Side-chain replacements in a nanobody against an 8-oxo-dGTP diphosphatase

A surface that mixes charged groups, aromatic rings and exposed backbone poses a chemical problem: a binder must cover the nonpolar parts without stranding polar groups away from water. The 8-oxo-dGTP diphosphatase of a candidate division Zixibacteria bacterium offered such a surface to a 117-residue nanobody. All structures and binding effects described here were computed, and none was measured.

Target sequence: MKVVAAAILINDGKIFIAKRKLFAEGPEKWEFPNGKMQLGETPEQCLQRAMQEEFRMNIHIGDLYGESSYEYGQGSIKLMAFRVNWEGGDIISSSHDDFKWVDIADLRSFYFAPADMPIVEKLIKEGNGN

Starting nanobody: QVQLQESGGGLVQAGGSLRLSCAASGSTVEDYFMGWYRQAPGKQRELVAVIANELTYYADSVKGRFTISRDNAKNTVYLQMDSLRPEDTAVYYCNADFGLLDDLRYWGQGTQVTVSS

Residues are numbered sequentially along each chain, not by an antibody scheme, and belong to the nanobody unless marked as the target's. Each variant was made from, and compared with, the best design so far, called the parent sequence.

1. The variant with N53→G, N95→L and G99→E was far less likely to bind, by the model. In CDR2, N53 had hydrogen-bonded to the backbone of target F112 and lain against target P114 and M117. In CDR3, N95 had no lasting contact, while G99 grazed target R20, E31 and A113. A glutamate there may have been crowded or repelled by target E31, but the variant gave no reliable structure to show this.

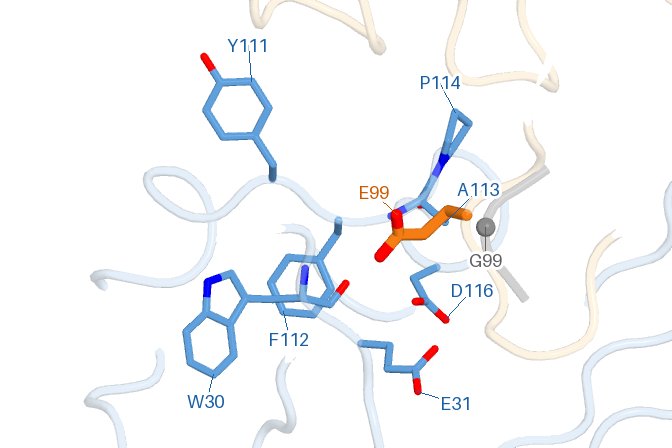
G99→E laid onto the earlier pose near target E31, A113 and D116, with the old side chain gray, the new one orange and target residues blue. Dashes in these pictures mark polar contacts in a single prediction; the discussion ignores those that don't recur across predictions.

2. With F98→Y and D103→E in CDR3, predicted affinity decreased sharply. F98 had nestled among target Y70, I77 and A115, and D103 had formed a salt bridge with target K2. The complex could not be modelled with confidence, leaving the added hydroxyl and the longer acid both suspect.

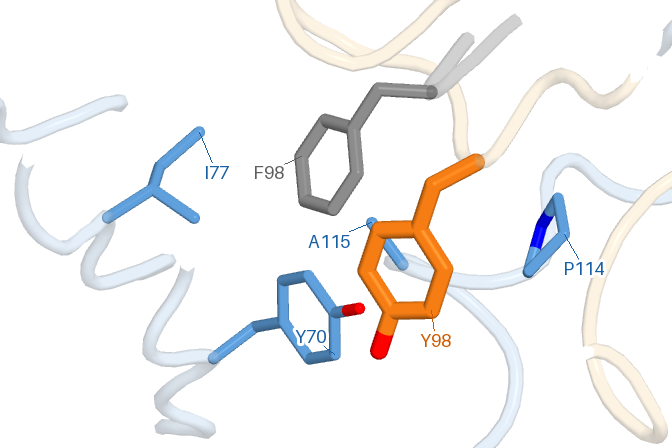
F98→Y beside target Y70, I77 and A115.

3. N53→G alone left predicted affinity essentially unchanged, and the parent sequence was kept. Glycine gave up the contacts with target F112, P114 and M117, so these were apparently dispensable. The loss in variant 1 therefore probably involved N95→L, G99→E or both.

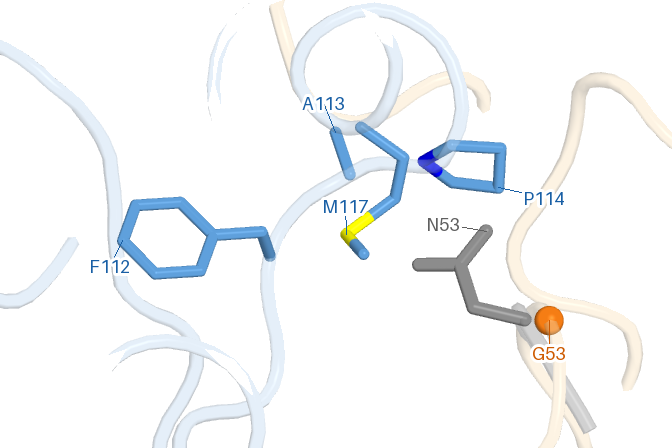
N53→G beside target F112, P114 and M117.

4. Together, F33→W in CDR1 and L55→V in CDR2 were predicted to destabilize the complex. Tryptophan kept the phenylalanine's contacts with target K29 and Y111 to A113 and also reached target P114. Valine still touched target Y111, but T56 and Y57 lost their hold on that residue, and N53 left target M117. Either replacement could have disturbed CDR2.

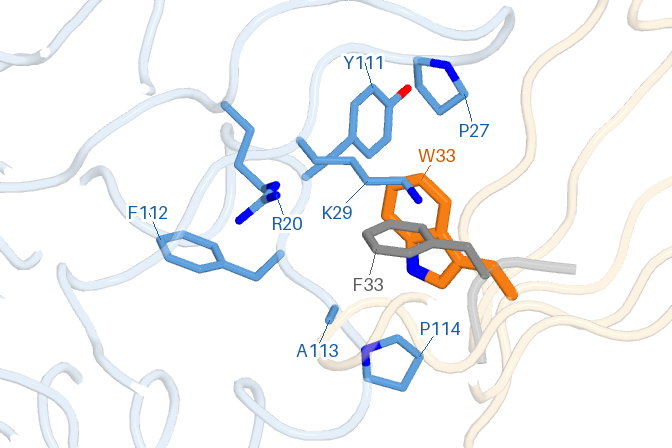
F33→W among target K29, Y111, F112, A113 and P114.

5. F98→Y alone was predicted to bind far more weakly, and no dependable pose emerged. This replacement was thus sufficient to account for variant 2. The space among target Y70, I77 and A115 probably had no room or polar partner for a hydroxyl.

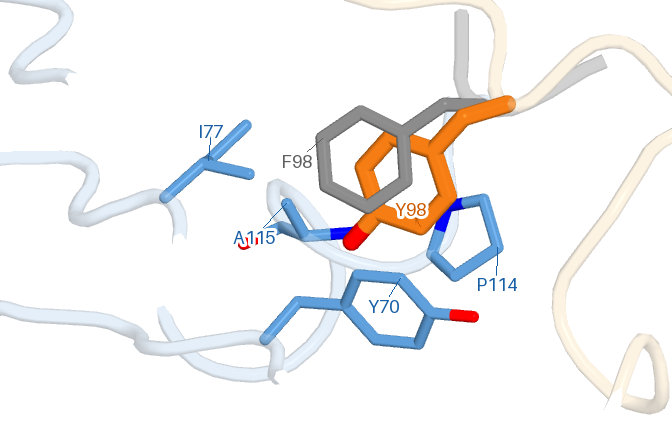
F98→Y with target Y70, I77, P114 and A115.

6. Y57→W in CDR2 increased predicted affinity and gave the new parent sequence. Tryptophan stayed against target G26 and P27 but no longer touched target Y111. V50 and A52 now met that tyrosine, and A52 gained a backbone hydrogen bond to it as T56 lost one. The broad indole may have covered the glycine-proline loop better while letting CDR2 resettle.

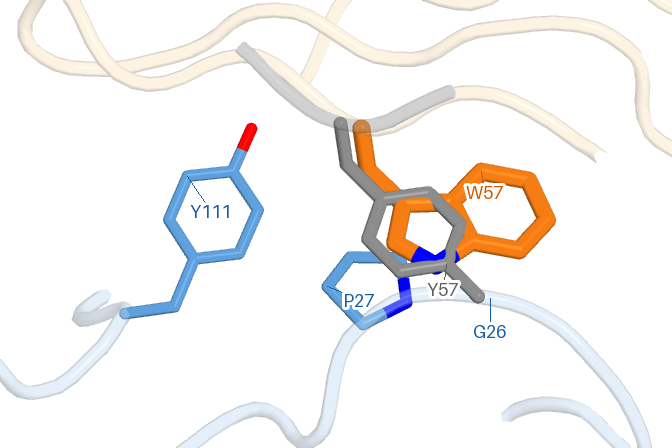
Y57→W near target G26, P27 and Y111.

7. A variant carrying Y32→F, F33→W and L55→R was predicted to bind more weakly. Position 32 in CDR1 remained marginal, W33 hydrogen-bonded to the backbone of target F112, and R55 touched target Y111 without the leucine's backbone bond. Elsewhere, G26 lost its backbone bond to target G73 and D31 left target Y70. These losses may have outweighed new contacts made by CDR3.

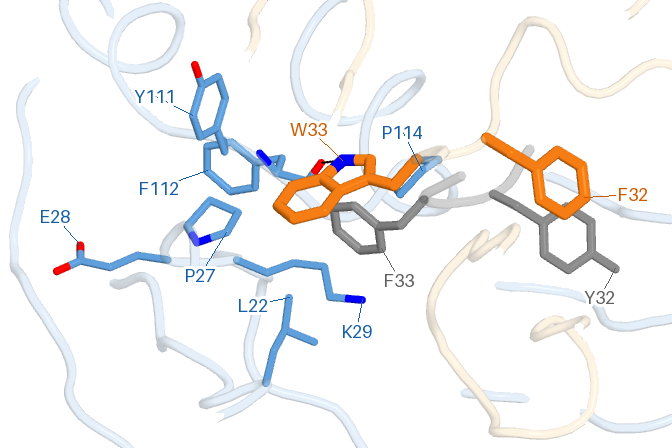
F33→W and Y32→F near target P27, K29, Y111, F112 and P114.

8. Predicted affinity decreased with G26→V in CDR1 and F98→V and L100→Y in CDR3. V26 lost the bond to target G73, and V98 traded the phenylalanine's partners for target Y72. Y100 left target L79, reached target V4 and I77, and hydrogen-bonded to target D116. Any benefit from that bond apparently failed to offset the losses.

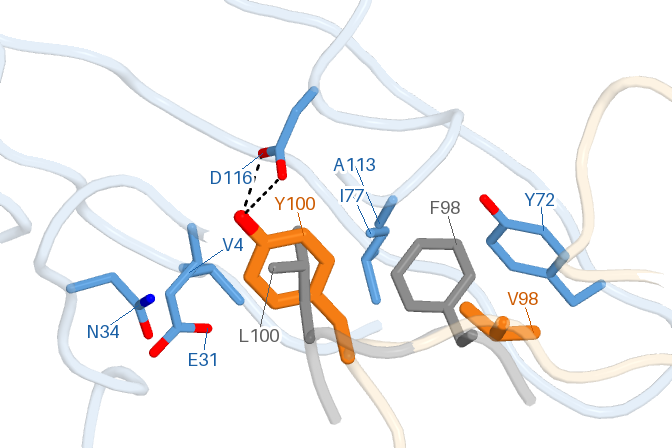
L100→Y and F98→V near target V4, Y72, I77, A113 and D116.

9. Y32→V, L55→W and F98→I made binding much less likely, by the model. Y32 had only brushed the target, whereas L55 had held target Y111 and F98 had filled the space by target I77. With no trustworthy pose, the cause remained uncertain, although this was another loss involving position 98.

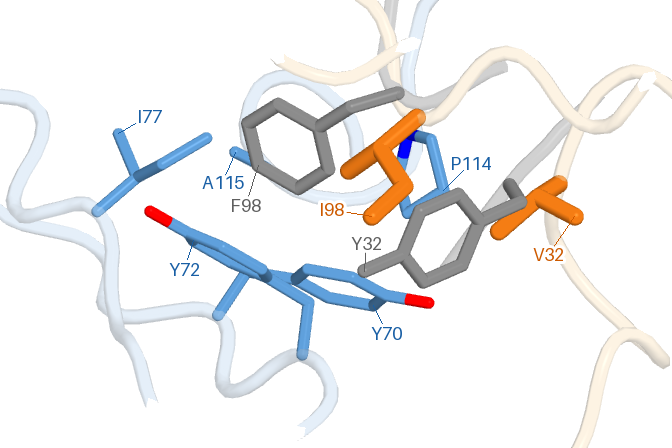
F98→I and Y32→V near target Y70, Y72, I77 and P114.

10. The combination of Y32→F, L55→R and R105→E was predicted to bind more tightly and became the parent sequence. R55 preserved the leucine's contacts with target Y111 and added hydrogen bonds to the backbone of target R108, S109 and F110, a plausible use of arginine's several donors. F32 remained peripheral, E105 in CDR3 gave up a contact with target F23, and framework D60 gained a backbone bond to target E25. Variant 7 had also carried F32 and R55, so any benefit from them seemed to depend on the other replacements.

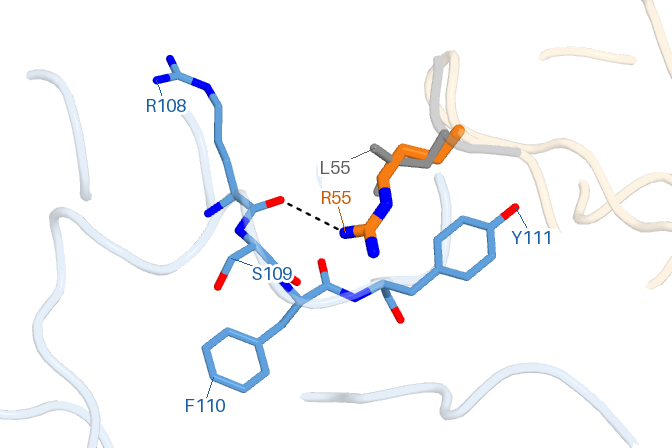
L55→R beside target R108, S109, F110 and Y111.

11. D31→L with F33→W was predicted to stabilize the complex, and both were carried forward. Their partners did not change: L31 met target Y70, and W33 met target K29 and Y111 to P114. Leucine probably suited an aromatic neighbor better than aspartate had. Since W33 had also appeared in weaker variants, its own contribution was unresolved.

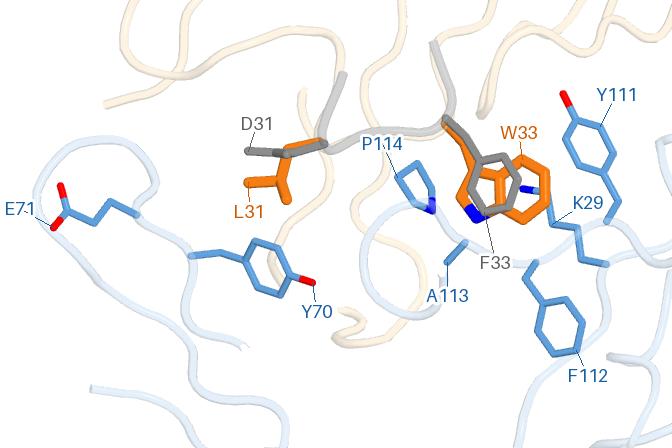
F33→W and D31→L near target K29, Y70, Y111 and P114.

12. G26→Y with W33→Y decreased predicted affinity. Y26 leaned on target G73 but lost the glycine's backbone bond. Y33 kept the tryptophan's partners and added hydrogen bonds to the backbone of target Y111, F112 and A113. Those bonds may not have repaid the cost of burying a hydroxyl, or the fault may have lain at position 26.

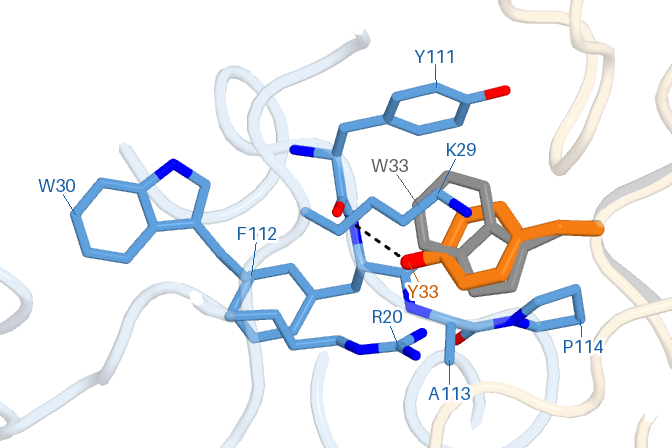
W33→Y among target K29, Y111, F112 and A113.

13. The replacements F32→D, A52→L and A59→N were predicted to destabilize the complex greatly. D32 formed a salt bridge with target K29, L52 lost the alanine's backbone bond to target Y111, and N59 in CDR2 made no lasting contact. The whole nanobody shifted, bringing W33, L47 and V50 against target F23 and pulling CDR1 from target Y70 and G73. The salt bridge thus belonged to a different, less favorable arrangement.

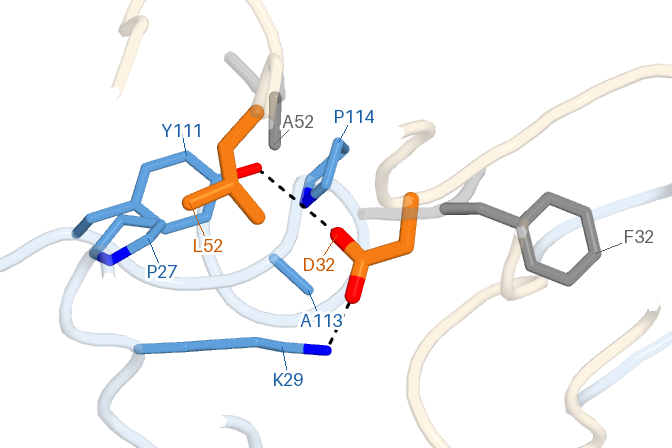
A52→L and F32→D near target P27, K29 and Y111, with the old binder laid onto the new pose.

14. With A52→S alone, the nanobody was predicted to bind more weakly. Serine retained the contacts with target Y111 and P114 and even added a hydrogen bond to that tyrosine. The contacts did not explain the loss, though a hydroxyl may have been costly to desolvate between these rings.

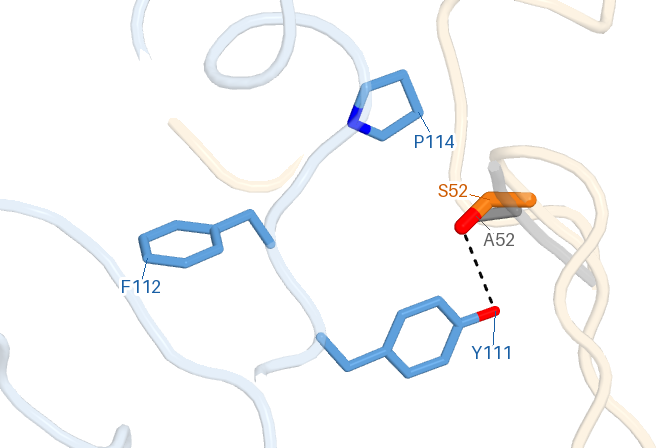
A52→S beside target Y111 and P114.

15. Predicted affinity decreased steeply for E30→M with N53→M. Position 30 in CDR1 still only skimmed target P114. M53 stayed against target P114 and M117 but lost the bond to target F112, and A52 and R55 lost their backbone bonds to target Y111. Because glycine had been tolerated at position 53 in the starting design, methionine's bulk was a likelier cause than the missing amide, although M30 was not excluded.

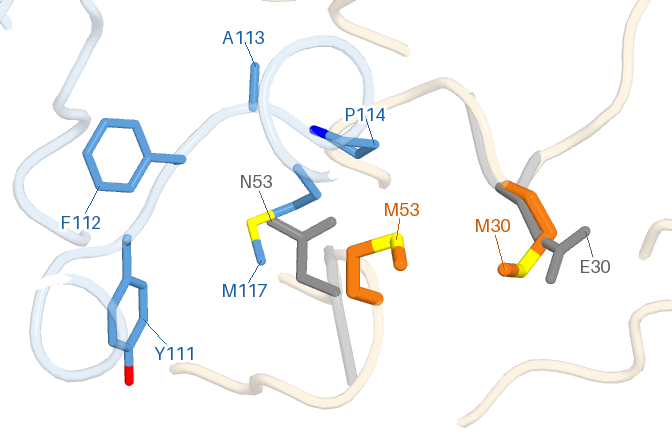
N53→M and E30→M near target F112, P114 and M117.

16. A52→R was predicted to bind far more weakly. Arginine touched target Y111 and P114 and hydrogen-bonded to the tyrosine, but the alanine's backbone bond disappeared. R55 also lost bonds to target F110 and Y111. The long, charged side chain probably displaced CDR2 from a closely fitting site.

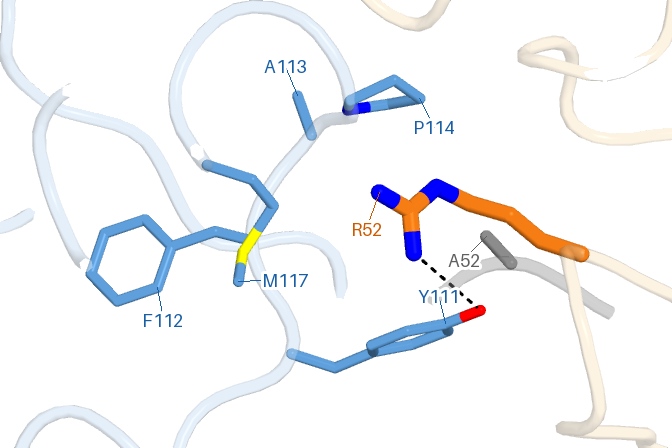
A52→R beside target Y111, F112 and P114.

17. By the model, G26→L, A52→V and L104→G made binding less likely. L26 lost the bond to target G73, and V52 kept its nonpolar contacts but not the backbone bond to target Y111. In CDR3, L104 had rested on target Y72 and I77, whereas glycine scarcely reached the former. Each replacement could have contributed.

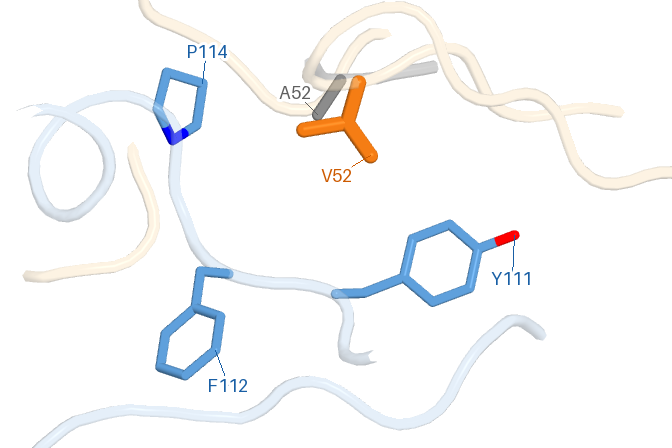
A52→V beside target Y111, F112 and P114.

The best design was variant 11, carrying D31→L, Y32→F, F33→W, L55→R, Y57→W and R105→E. It had a confidently modelled interface and was predicted to bind far more tightly than the starting nanobody.

Final nanobody: QVQLQESGGGLVQAGGSLRLSCAASGSTVELFWMGWYRQAPGKQRELVAVIANERTWYADSVKGRFTISRDNAKNTVYLQMDSLRPEDTAVYYCNADFGLLDDLEYWGQGTQVTVSS

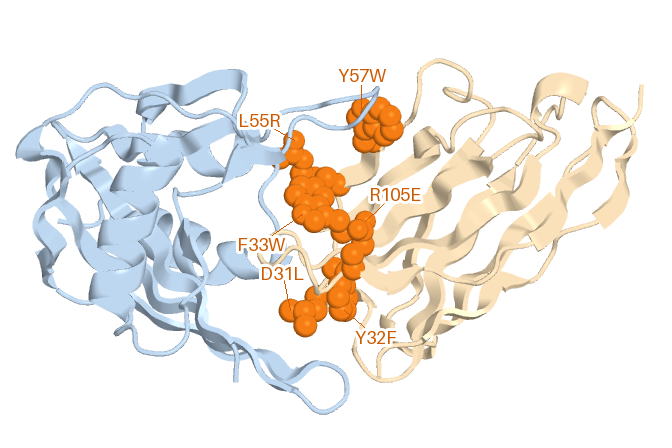
The final complex, with the target pale blue, the binder pale orange and side chains that differ from the start as orange spheres.

Around target R108 to P114, the predictions favored a small nonpolar alanine at position 52, an aromatic ring at 33 and, in the right context, an arginine at 55 to bond with the backbone. They favored tryptophan at 57 over target G26 and P27 and, less certainly, leucine at 31 against target Y70. In CDR3, the favored design kept F98, L100, L101 and L104 on the largely nonpolar surface around target V4, Y72, I77, L79 and A115, with D103 paired to target K2 and K36.

The predictions most clearly disfavored a hydroxyl on the ring at 98 and a polar or long side chain at 52. Replacing G26 or putting methionine at 53 also appeared unfavorable, though only in combinations. Added hydrogen bonds alone were a poor guide, and the predictions generally favored side chains that left the backbone contacts with target G73 and Y111 intact.